Antibody Fv design against a Bacillota DUF6504 domain-containing protein

Target sequence: MMFEEIKEPVTVVAVFSRSKVAPRLFTWRQRNYSISRVTASWSDYEGEARRLFFSVVTDGANLYELCFHTRSLQWNLLRIYHD

Starting Fv (heavy-chain residues prefixed H:, light-chain L:, target residues unprefixed; each chain numbered sequentially): VH: EVQLVESGGGLIQPGGSLRLSCAASGLRFSHYDFSWVRQAPGKGLEWVSVIRINGETHYADSVKGRFTISRDNSKNTLYLQMNSLRAEDTAVYYCARVTSPFDSWGQGTLVTVSS VL: DIQMTQSPSSLSASVGDRVTITCQASQDIEDDLNWYQQKPGKAPKLLIYDADKLYTGVPSRFSGSGSGTDFTFTISSLQPEDIATYYCQQSLIVPYTFGQGTRLEIK

Co-folded model of the target and the binder:
Amino acid sequence: MMFEEIKEPVTVVAVFSRSKVAPRLFTWRQRNYSISRVTASWSDYEGEARRLFFSVVTDGANLYELCFHTRSLQWNLLRIYHD
Amino acid sequence: EVQLVESGGGLIQPGGSLRLSCAASGLRFSHYDFSWVRQAPGKGLEWVSVIRINGETHYADSVKGRFTISRDNSKNTLYLQMNSLRAEDTAVYYCARVTSPFDSWGQGTLVTVSS
Amino acid sequence: DIQMTQSPSSLSASVGDRVTITCQASQDIEDDLNWYQQKPGKAPKLLIYDADKLYTGVPSRFSGSGSGTDFTFTISSLQPEDIATYYCQQSLIVPYTFGQGTRLEIK
């Protein structure tokens, strides 16, 4: 799978339930992307701060990798995987 | 439905090498992460390795440097290259899809490392 | 590395009994805790994810609870087909780790 590295801030609408975070929609370069499915989630640590990662599918053929930084409460779009 | 089928197990002497395969069907293989998990005879489950969509890999300390996980998205196949095999590597090896839990498992392939 | 400790290591119970298995993590794993069933000679099967969420197709007699370090798996009314070994597993961070397993038998 070919991918394009983006590493840009995005705005995300997410649902928070207990300690879980579920992204529903993100806005990137003034366009909204509705998330139809999260295919994987995982985390790692950057120092003591946890980062949450999500591989998501939208209406198109592409897969998007989002990252939530739990300390700063910021979201980034890291990668786009082109099918 | 989602099916994962392991193959490539067998009897091998210590120090030998073996490559396991996991053929996947019923899913968009390229959209998921995958893991190997092993179980020594009569023992519990031990995580071995994971490969993510982005190609990032992680290994248990017990296999690091000897085992290599890889994937071929065009063939819907996951691999585990096992080098410098030891008796303690004797186990049934399962492949599993990782969404966060391991939500689909193959039936396993037996690797026996014995002189 | 996060160690997962299950109790008990084995137990016997009668059909219809309420069965409880506990799992303790060596550090806070929030609710990133999964439960698997493995019948003799078979692959493991996911039952519960995120501590308390029932996986699709799993009977409602199975349930989970807990967060942080202490987790509980419950079978509300044991059935004959529930003979298996049960494993907890943390999915917070690599290396992913399993409990040692709990072997469940029918009296």
């Amino acid at each position: 799978m070919m991918f394009e590295e983006i590493k840009e801030p995005v705005t995300v609408v997410a649902v928070f339930s207990r300690s879980k975070v579920a992204p529903r929609l993100f806005t990137w370069r003034q366009r909204n992307y509705s998330i139809s499915r999260v295919t994987a989630s995982w985390s790692d640590y950057e120092g003591e701060a946890r980062r949450l990662f999500f591989s998501v599918v939208t209406d198109g053929a592409n897969l998007y990798e989002l990252c939530f930084h739990t300390r700063s409460l910021q979201w980034n779009l890291l990668r786009i995987y082109h099918d | 439905e989602v099916q994962l089928v392991e193959s490539g197990g067998g009897l091998i002497q210590p120090g030998g090498s073996l490559r396991l395969s996991c053929a996947a069907s019923g899913l968009r293989f390229s959209h998921y992460d995958f893991s190997w998990v092993r179980q020594a005879p009569g023992k519990g489950l031990e995580w071995v390795s994971v490969i993510r969509i982005n190609g990032e890999t992680h290994y248990a300390d017990s296999v690091k440097g000897r085992f290599t996980i890889s994937r071929d998205n065009s063939k819907n196949t996951l691999y585990l290259q096992m080098n410098s095999l030891r008796a303690e590597d004797t186990a049934v090896y399962y492949c599993a899809r990782v969404t966060s839990p391991f939500d689909s498992w193959g039936q396993g392939t037996l690797v026996t490392v014995s002189s | 590395d996060i160690q997962m400790t299950q109790s008990p290591s084995s137990l016997s119970a009668s059909v219809g009994d309420r069965v409880t298995i506990t799992c303790q993590a060596s550090q806070d794993i929030e609710d990133d805790l999964n439960w698997y069933q493995q019948k003799p000679g078979k692959a493991p099967k996911l039952l519960i994810y995120d501590a308390d969420k029932l996986y699709t197709g799993v009977p409602s007699r199975f349930s989970g609870s807990g967060s942080g370090t202490d987790f509980t798996f419950t079978i509300s009314s044991l059935q004959p087909e529930d003979i298996a070994t049960y494993y907890c597993q943390q999915s917070l961070i690599v290396p992913y780790t399993f409990g040692q397993g709990t072997r469940l038998e029918i009296k």

Binding was never measured, and all structures and effects described here came from computational prediction.

Following L:V94T in CDR-L3, the complex showed impaired predicted binding. Neither valine nor the similarly sized but polar threonine made steady contact with the target, so the contacts did not explain the decline. The starting design remained the parent sequence.

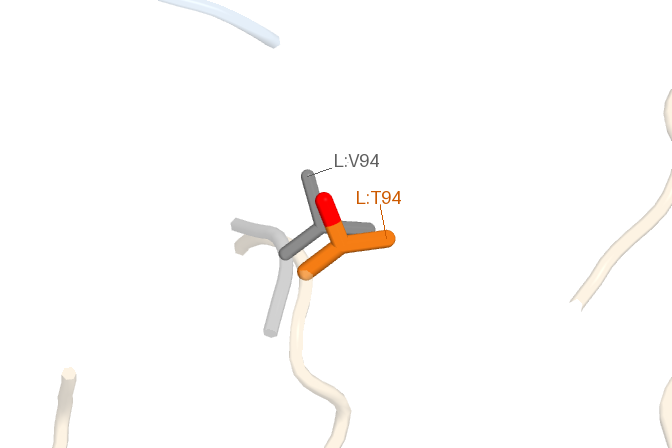
L:V94T, with no target residue near enough to draw; close-ups show old side chains in gray, new ones in orange and target residues in blue. In every panel, a dashed line is a polar contact in that particular model; the text counts only contacts that most of the models share.

Mutant H:S100L, in CDR-H3, gave a large loss in predicted affinity and was discarded. The serine had only grazed S41, and with leucine the complex could not be modelled with confidence. A bulky, nonpolar side chain may have been hard to accommodate beside this target strand.

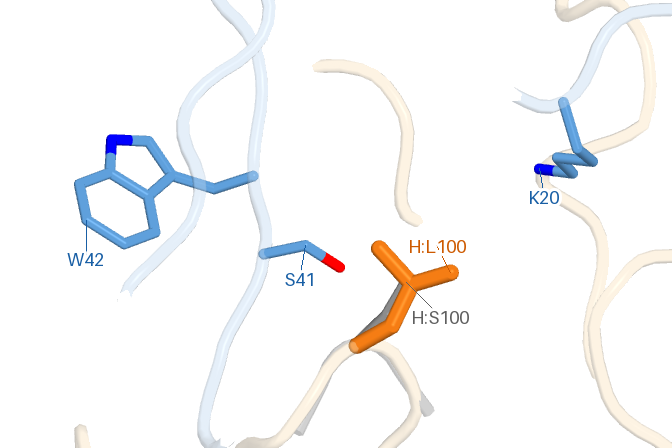
H:S100L with target residues K20, S41 and W42.

Carrying H:R52Y in CDR-H2, the binder was expected to attach far less firmly. The arginine had packed against W42, whereas the tyrosine mutant yielded no reliable binding arrangement. A long, flexible, cationic side chain can lie favorably along a tryptophan ring, and tyrosine perhaps could not reproduce that fit. Arginine was retained.

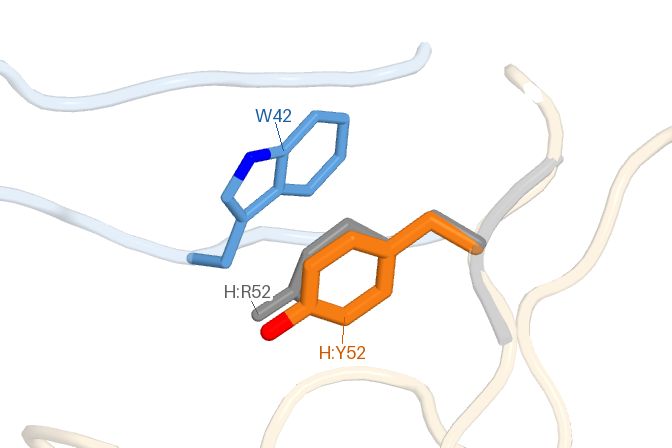
H:R52Y with target residue W42.

H:S100N appeared to improve binding in the model. Where the CDR-H3 serine had only brushed S41, asparagine formed a hydrogen bond to its backbone. Since leucine is of similar size, the benefit probably came from a polar amide able to reach the strand. This mutant became the parent sequence.

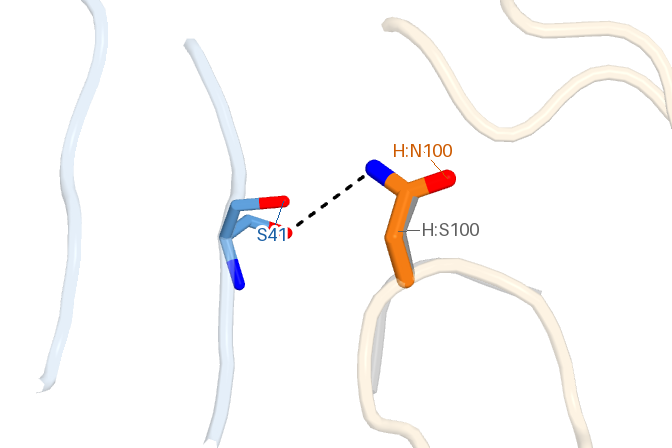
H:S100N with target residue S41.

The L:I93K mutant, in CDR-L3, was predicted to bind much less strongly than the parent sequence. Isoleucine had packed against Y45, but lysine hardly reached it, and a hydrogen bond from H:Y32 to R37 also disappeared. The aromatic ring seemed to prefer a compact hydrophobic neighbor to a long, charged one. The mutation was dropped.

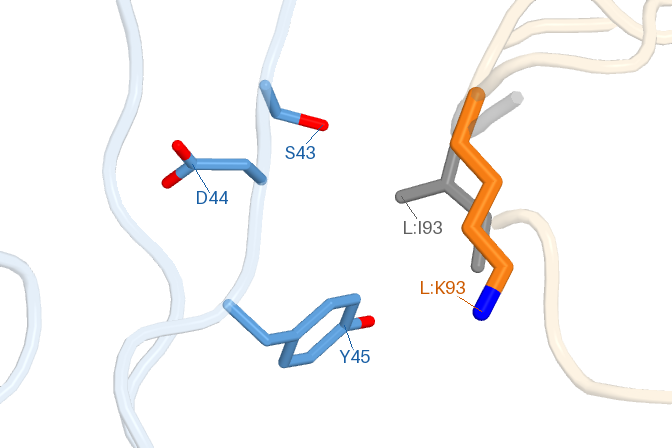
L:I93K with target residues S43, D44 and Y45.

After L:D50V in CDR-L2, modelled binding was impaired. Valine still packed against K20 but could not make the salt bridge that aspartate had formed with it. Charge pairing therefore seemed to matter more here than contact alone, and aspartate stayed.

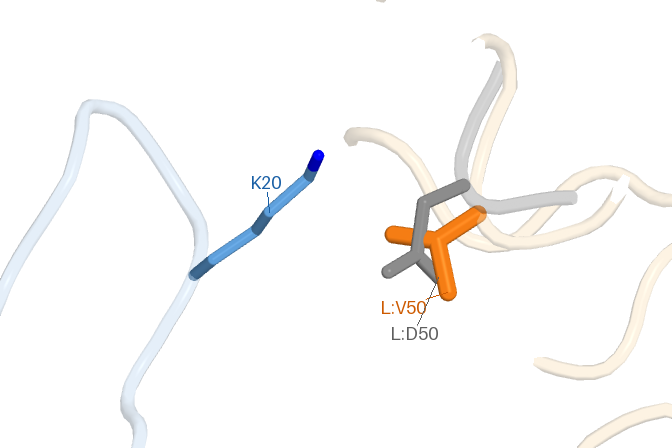
L:D50V with target residue K20.

Mutant H:T99L, in CDR-H3, showed essentially no change in computed affinity. The backbone-to-backbone hydrogen bond with S41 survived, although this position stopped packing on T39 and H:H31 stopped packing on L63. The main chain probably supplied most of the position's value, leaving some latitude in the side chain. The parent sequence was kept.

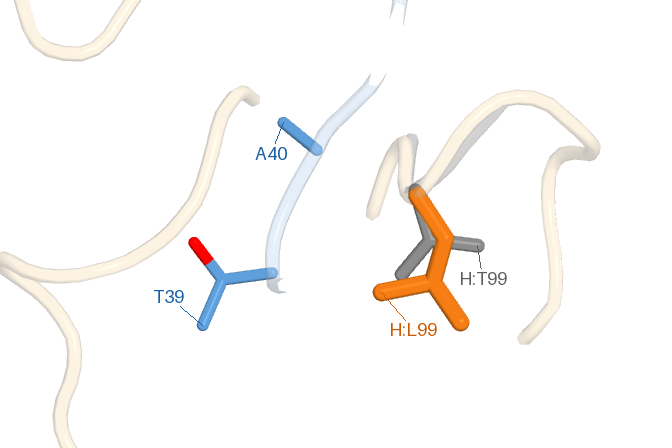
H:T99L with target residues T39 and A40.

With L:Y96I in CDR-L3, the binder was predicted to hold the target less firmly. Tyrosine had made only marginal contact with W42, and isoleucine made no steady contact at all. So small a difference explained little, though the ring may have helped support the neighboring loops. Tyrosine was retained.

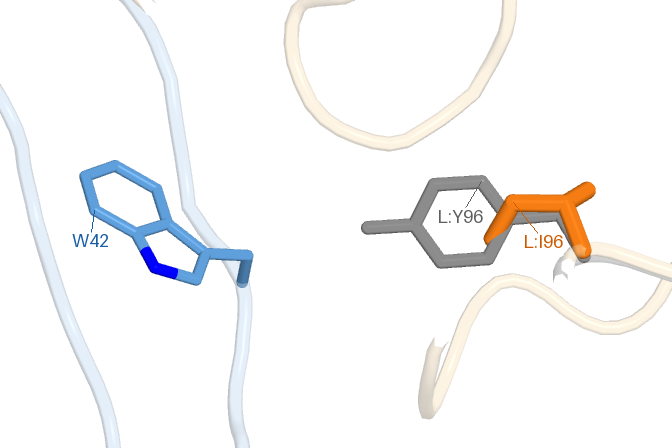
L:Y96I with target residue W42.

H:I53Y, in CDR-H2, appeared to strengthen predicted binding. Isoleucine had packed on L63 and Y81. Tyrosine kept those contacts, extended to A40, S55 and E65, and hydrogen-bonded to E65. Elsewhere, H:H31 gained packing on T39 and a hydrogen bond to the A61 backbone, and L:D31 packed against R18. A broad ring with a polar tip seemed well suited to this largely nonpolar patch with its acidic neighbor. The mutation joined H:S100N in the parent sequence.

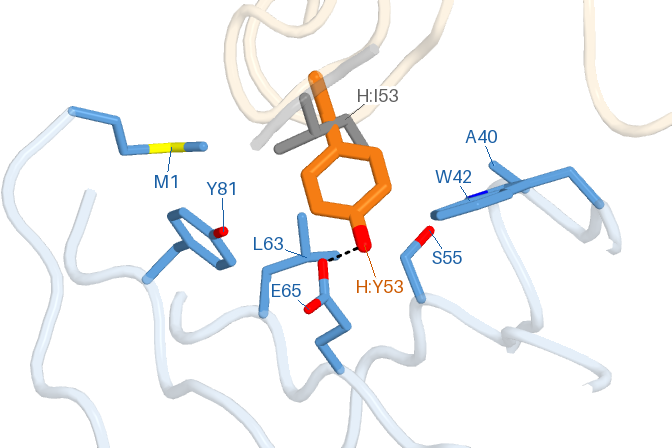
H:I53Y with target residues including A40, S55, L63, E65 and Y81.

The mutant combining H:Y32F (CDR-H1), L:D32F (CDR-L1) and L:Y96K (CDR-L3) was computed to bind far less strongly than the parent sequence. L:F32 packed on K20 and R50, but the aspartate's salt bridges to both were gone. H:F32 kept the packing on T39 and added R37, while L:K96 lost the faint contact with W42. H:R97 came close to the like-charged R37, H:H31 stopped packing on T39, and E65 lost its packing with H:Y53 and its hydrogen bond with H:N54. The missing salt bridges were a plausible cause, but no mutation was tested separately. All three were dropped.

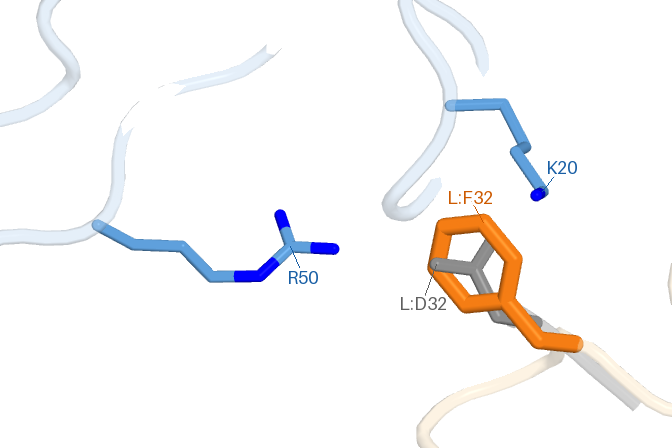
L:D32F with target residues K20 and R50.

Following H:V98F in CDR-H3, the complex showed weaker predicted binding. Valine had lightly touched T39 and A40, and phenylalanine did little more against T39 and S41. Its neighbors changed more: H:T99 and H:N100 both lost their hydrogen bonds to the S41 backbone, and H:T99 no longer packed on T39. The larger ring probably shifted the loop away from the strand, and valine was kept.

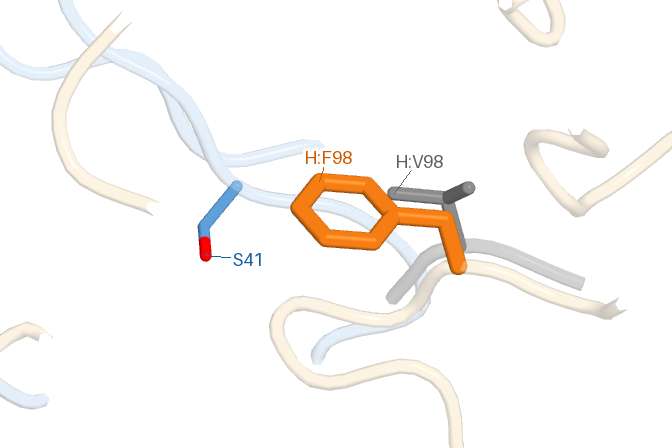
H:V98F with target residue S41.

The mutant with H:D33N (CDR-H1), H:N54S (CDR-H2) and L:I93V (CDR-L3) showed a gain in predicted affinity. H:N33 skimmed A40 and W42 as the aspartate had, now without a charge. H:S54 still packed on Y81 but gave up the asparagine's hydrogen bond to E65, and L:V93 preserved the hydrophobic packing on Y45. H:Y53 gained packing on M1 and lost it on E65, while H:H31 lost packing on T39. These exchanges did not clearly explain the gain, and no single mutation could be credited. All three entered the parent sequence.

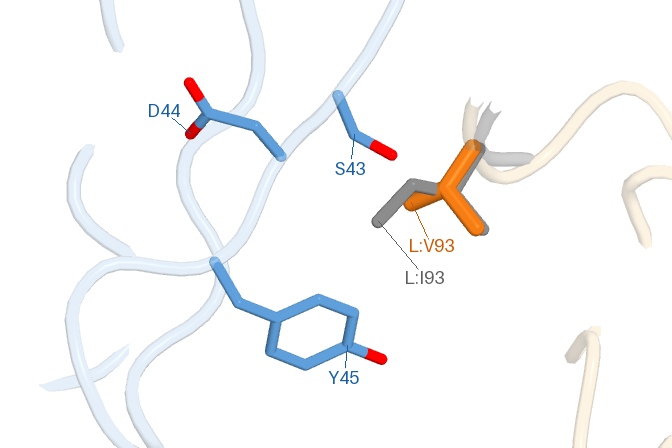
L:I93V with target residues S43, D44 and Y45.

Carrying L:L92Q in CDR-L3, the binder was expected to attach about as firmly as before. Glutamine kept the leucine's backbone hydrogen bond to S43 and its packing on R50, and added a hydrogen bond to Y45. That bond may only have repaid the cost of taking an amide out of water. Leucine remained in the parent sequence.

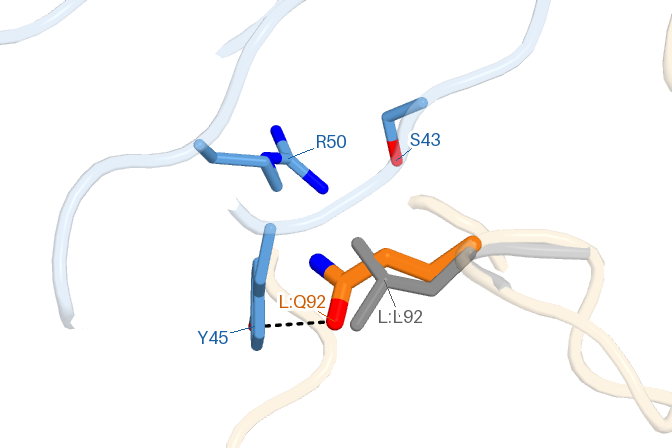
L:L92Q with target residues S43, Y45 and R50.

Together, H:H31Y and H:Y32E (both CDR-H1) and L:V93Q (CDR-L3) appeared to impair binding in the model. H:Y31 packed more widely than histidine, adding M1, A61, N62 and D83 to V57 and L63. It kept the hydrogen bond to the A61 backbone but lost those to T39 and D83. H:E32 only grazed R37 and T39, where tyrosine had packed on T39, and H:R97 again approached R37. L:Q93 still packed on Y45. The wider packing may not have offset the lost hydrogen bonds and repulsion, though the individual effects could not be separated. None of the mutations was kept.

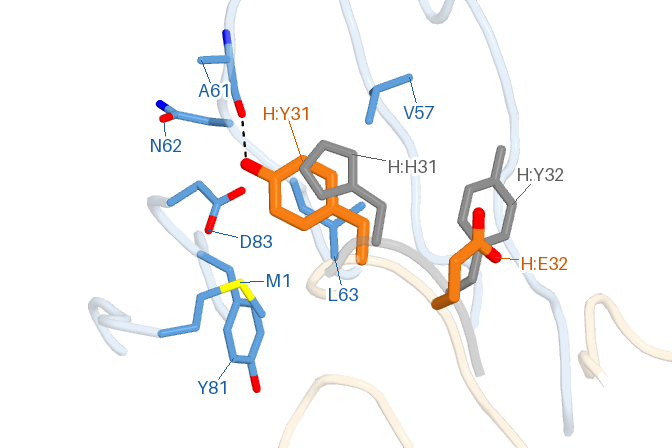
H:H31Y and H:Y32E with target residues including M1, V57, A61, N62, L63 and D83.

The H:T99F mutant, in CDR-H3, was predicted to bind less strongly than the parent sequence. Phenylalanine kept the backbone hydrogen bond with S41 and added packing on V38, T39 and A40, and H:H31 regained packing on T39. However, H:N100 lost its hydrogen bond to S41, and the backbone of framework residue L:G66 lost its bond to R18. As leucine had been tolerated here, the larger, rigid ring may have nudged the Fv out of position. Threonine was retained.

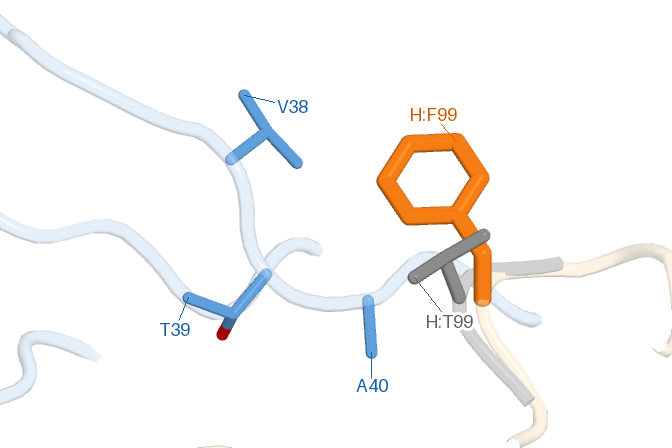
H:T99F with target residues V38, T39 and A40.

The best design overall carried H:D33N, H:I53Y, H:N54S, H:S100N and L:I93V. It had a confidently modelled interface and was predicted to bind far better than the starting Fv.

Final sequence: VH: EVQLVESGGGLIQPGGSLRLSCAASGLRFSHYNFSWVRQAPGKGLEWVSVIRYSGETHYADSVKGRFTISRDNSKNTLYLQMNSLRAEDTAVYYCARVTNPFDSWGQGTLVTVSS VL: DIQMTQSPSSLSASVGDRVTITCQASQDIEDDLNWYQQKPGKAPKLLIYDADKLYTGVPSRFSGSGSGTDFTFTISSLQPEDIATYYCQQSLVVPYTFGQGTRLEIK

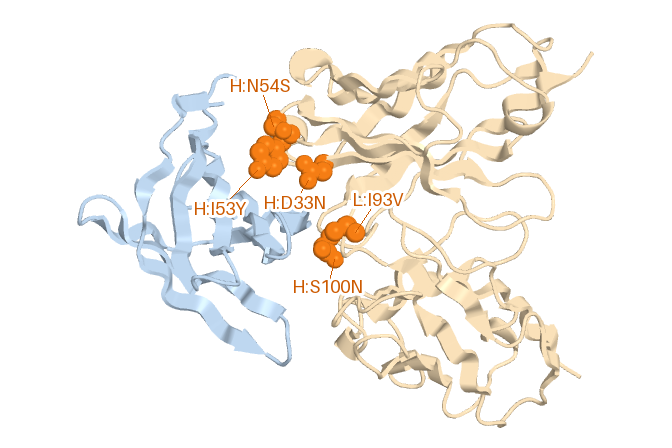
The final complex, with the target in pale blue, the binder in pale orange and side chains that differ from the start as orange spheres.

The predictions favored a binder that hydrogen-bonded to the target strand running from T39 to S43, using the backbones of H:H31, H:T99 and L:L92 and the amide of H:N100. Beside that strand, they favored tyrosine at H:53 to cover L63 and Y81 and bond to E65, arginine at H:52 against W42, and a compact hydrophobic residue at L:93 against Y45. H:R28, H:S30 and H:H31 gave D83 polar partners. On the light chain, acidic residues at L:30, L:31, L:32, L:50 and L:52 matched the basic patch of R18, K20 and R50, with the clearest evidence at L:50.

The predictions disfavored removing those acidic partners, placing leucine at H:100 or phenylalanine at H:98 or H:99, and introducing tyrosine at H:52 or lysine at L:93. They also favored keeping L:V94 and L:Y96, despite their minimal contact with the target. Extra packing was generally not favored when it came at the expense of existing salt bridges or hydrogen bonds to the target backbone.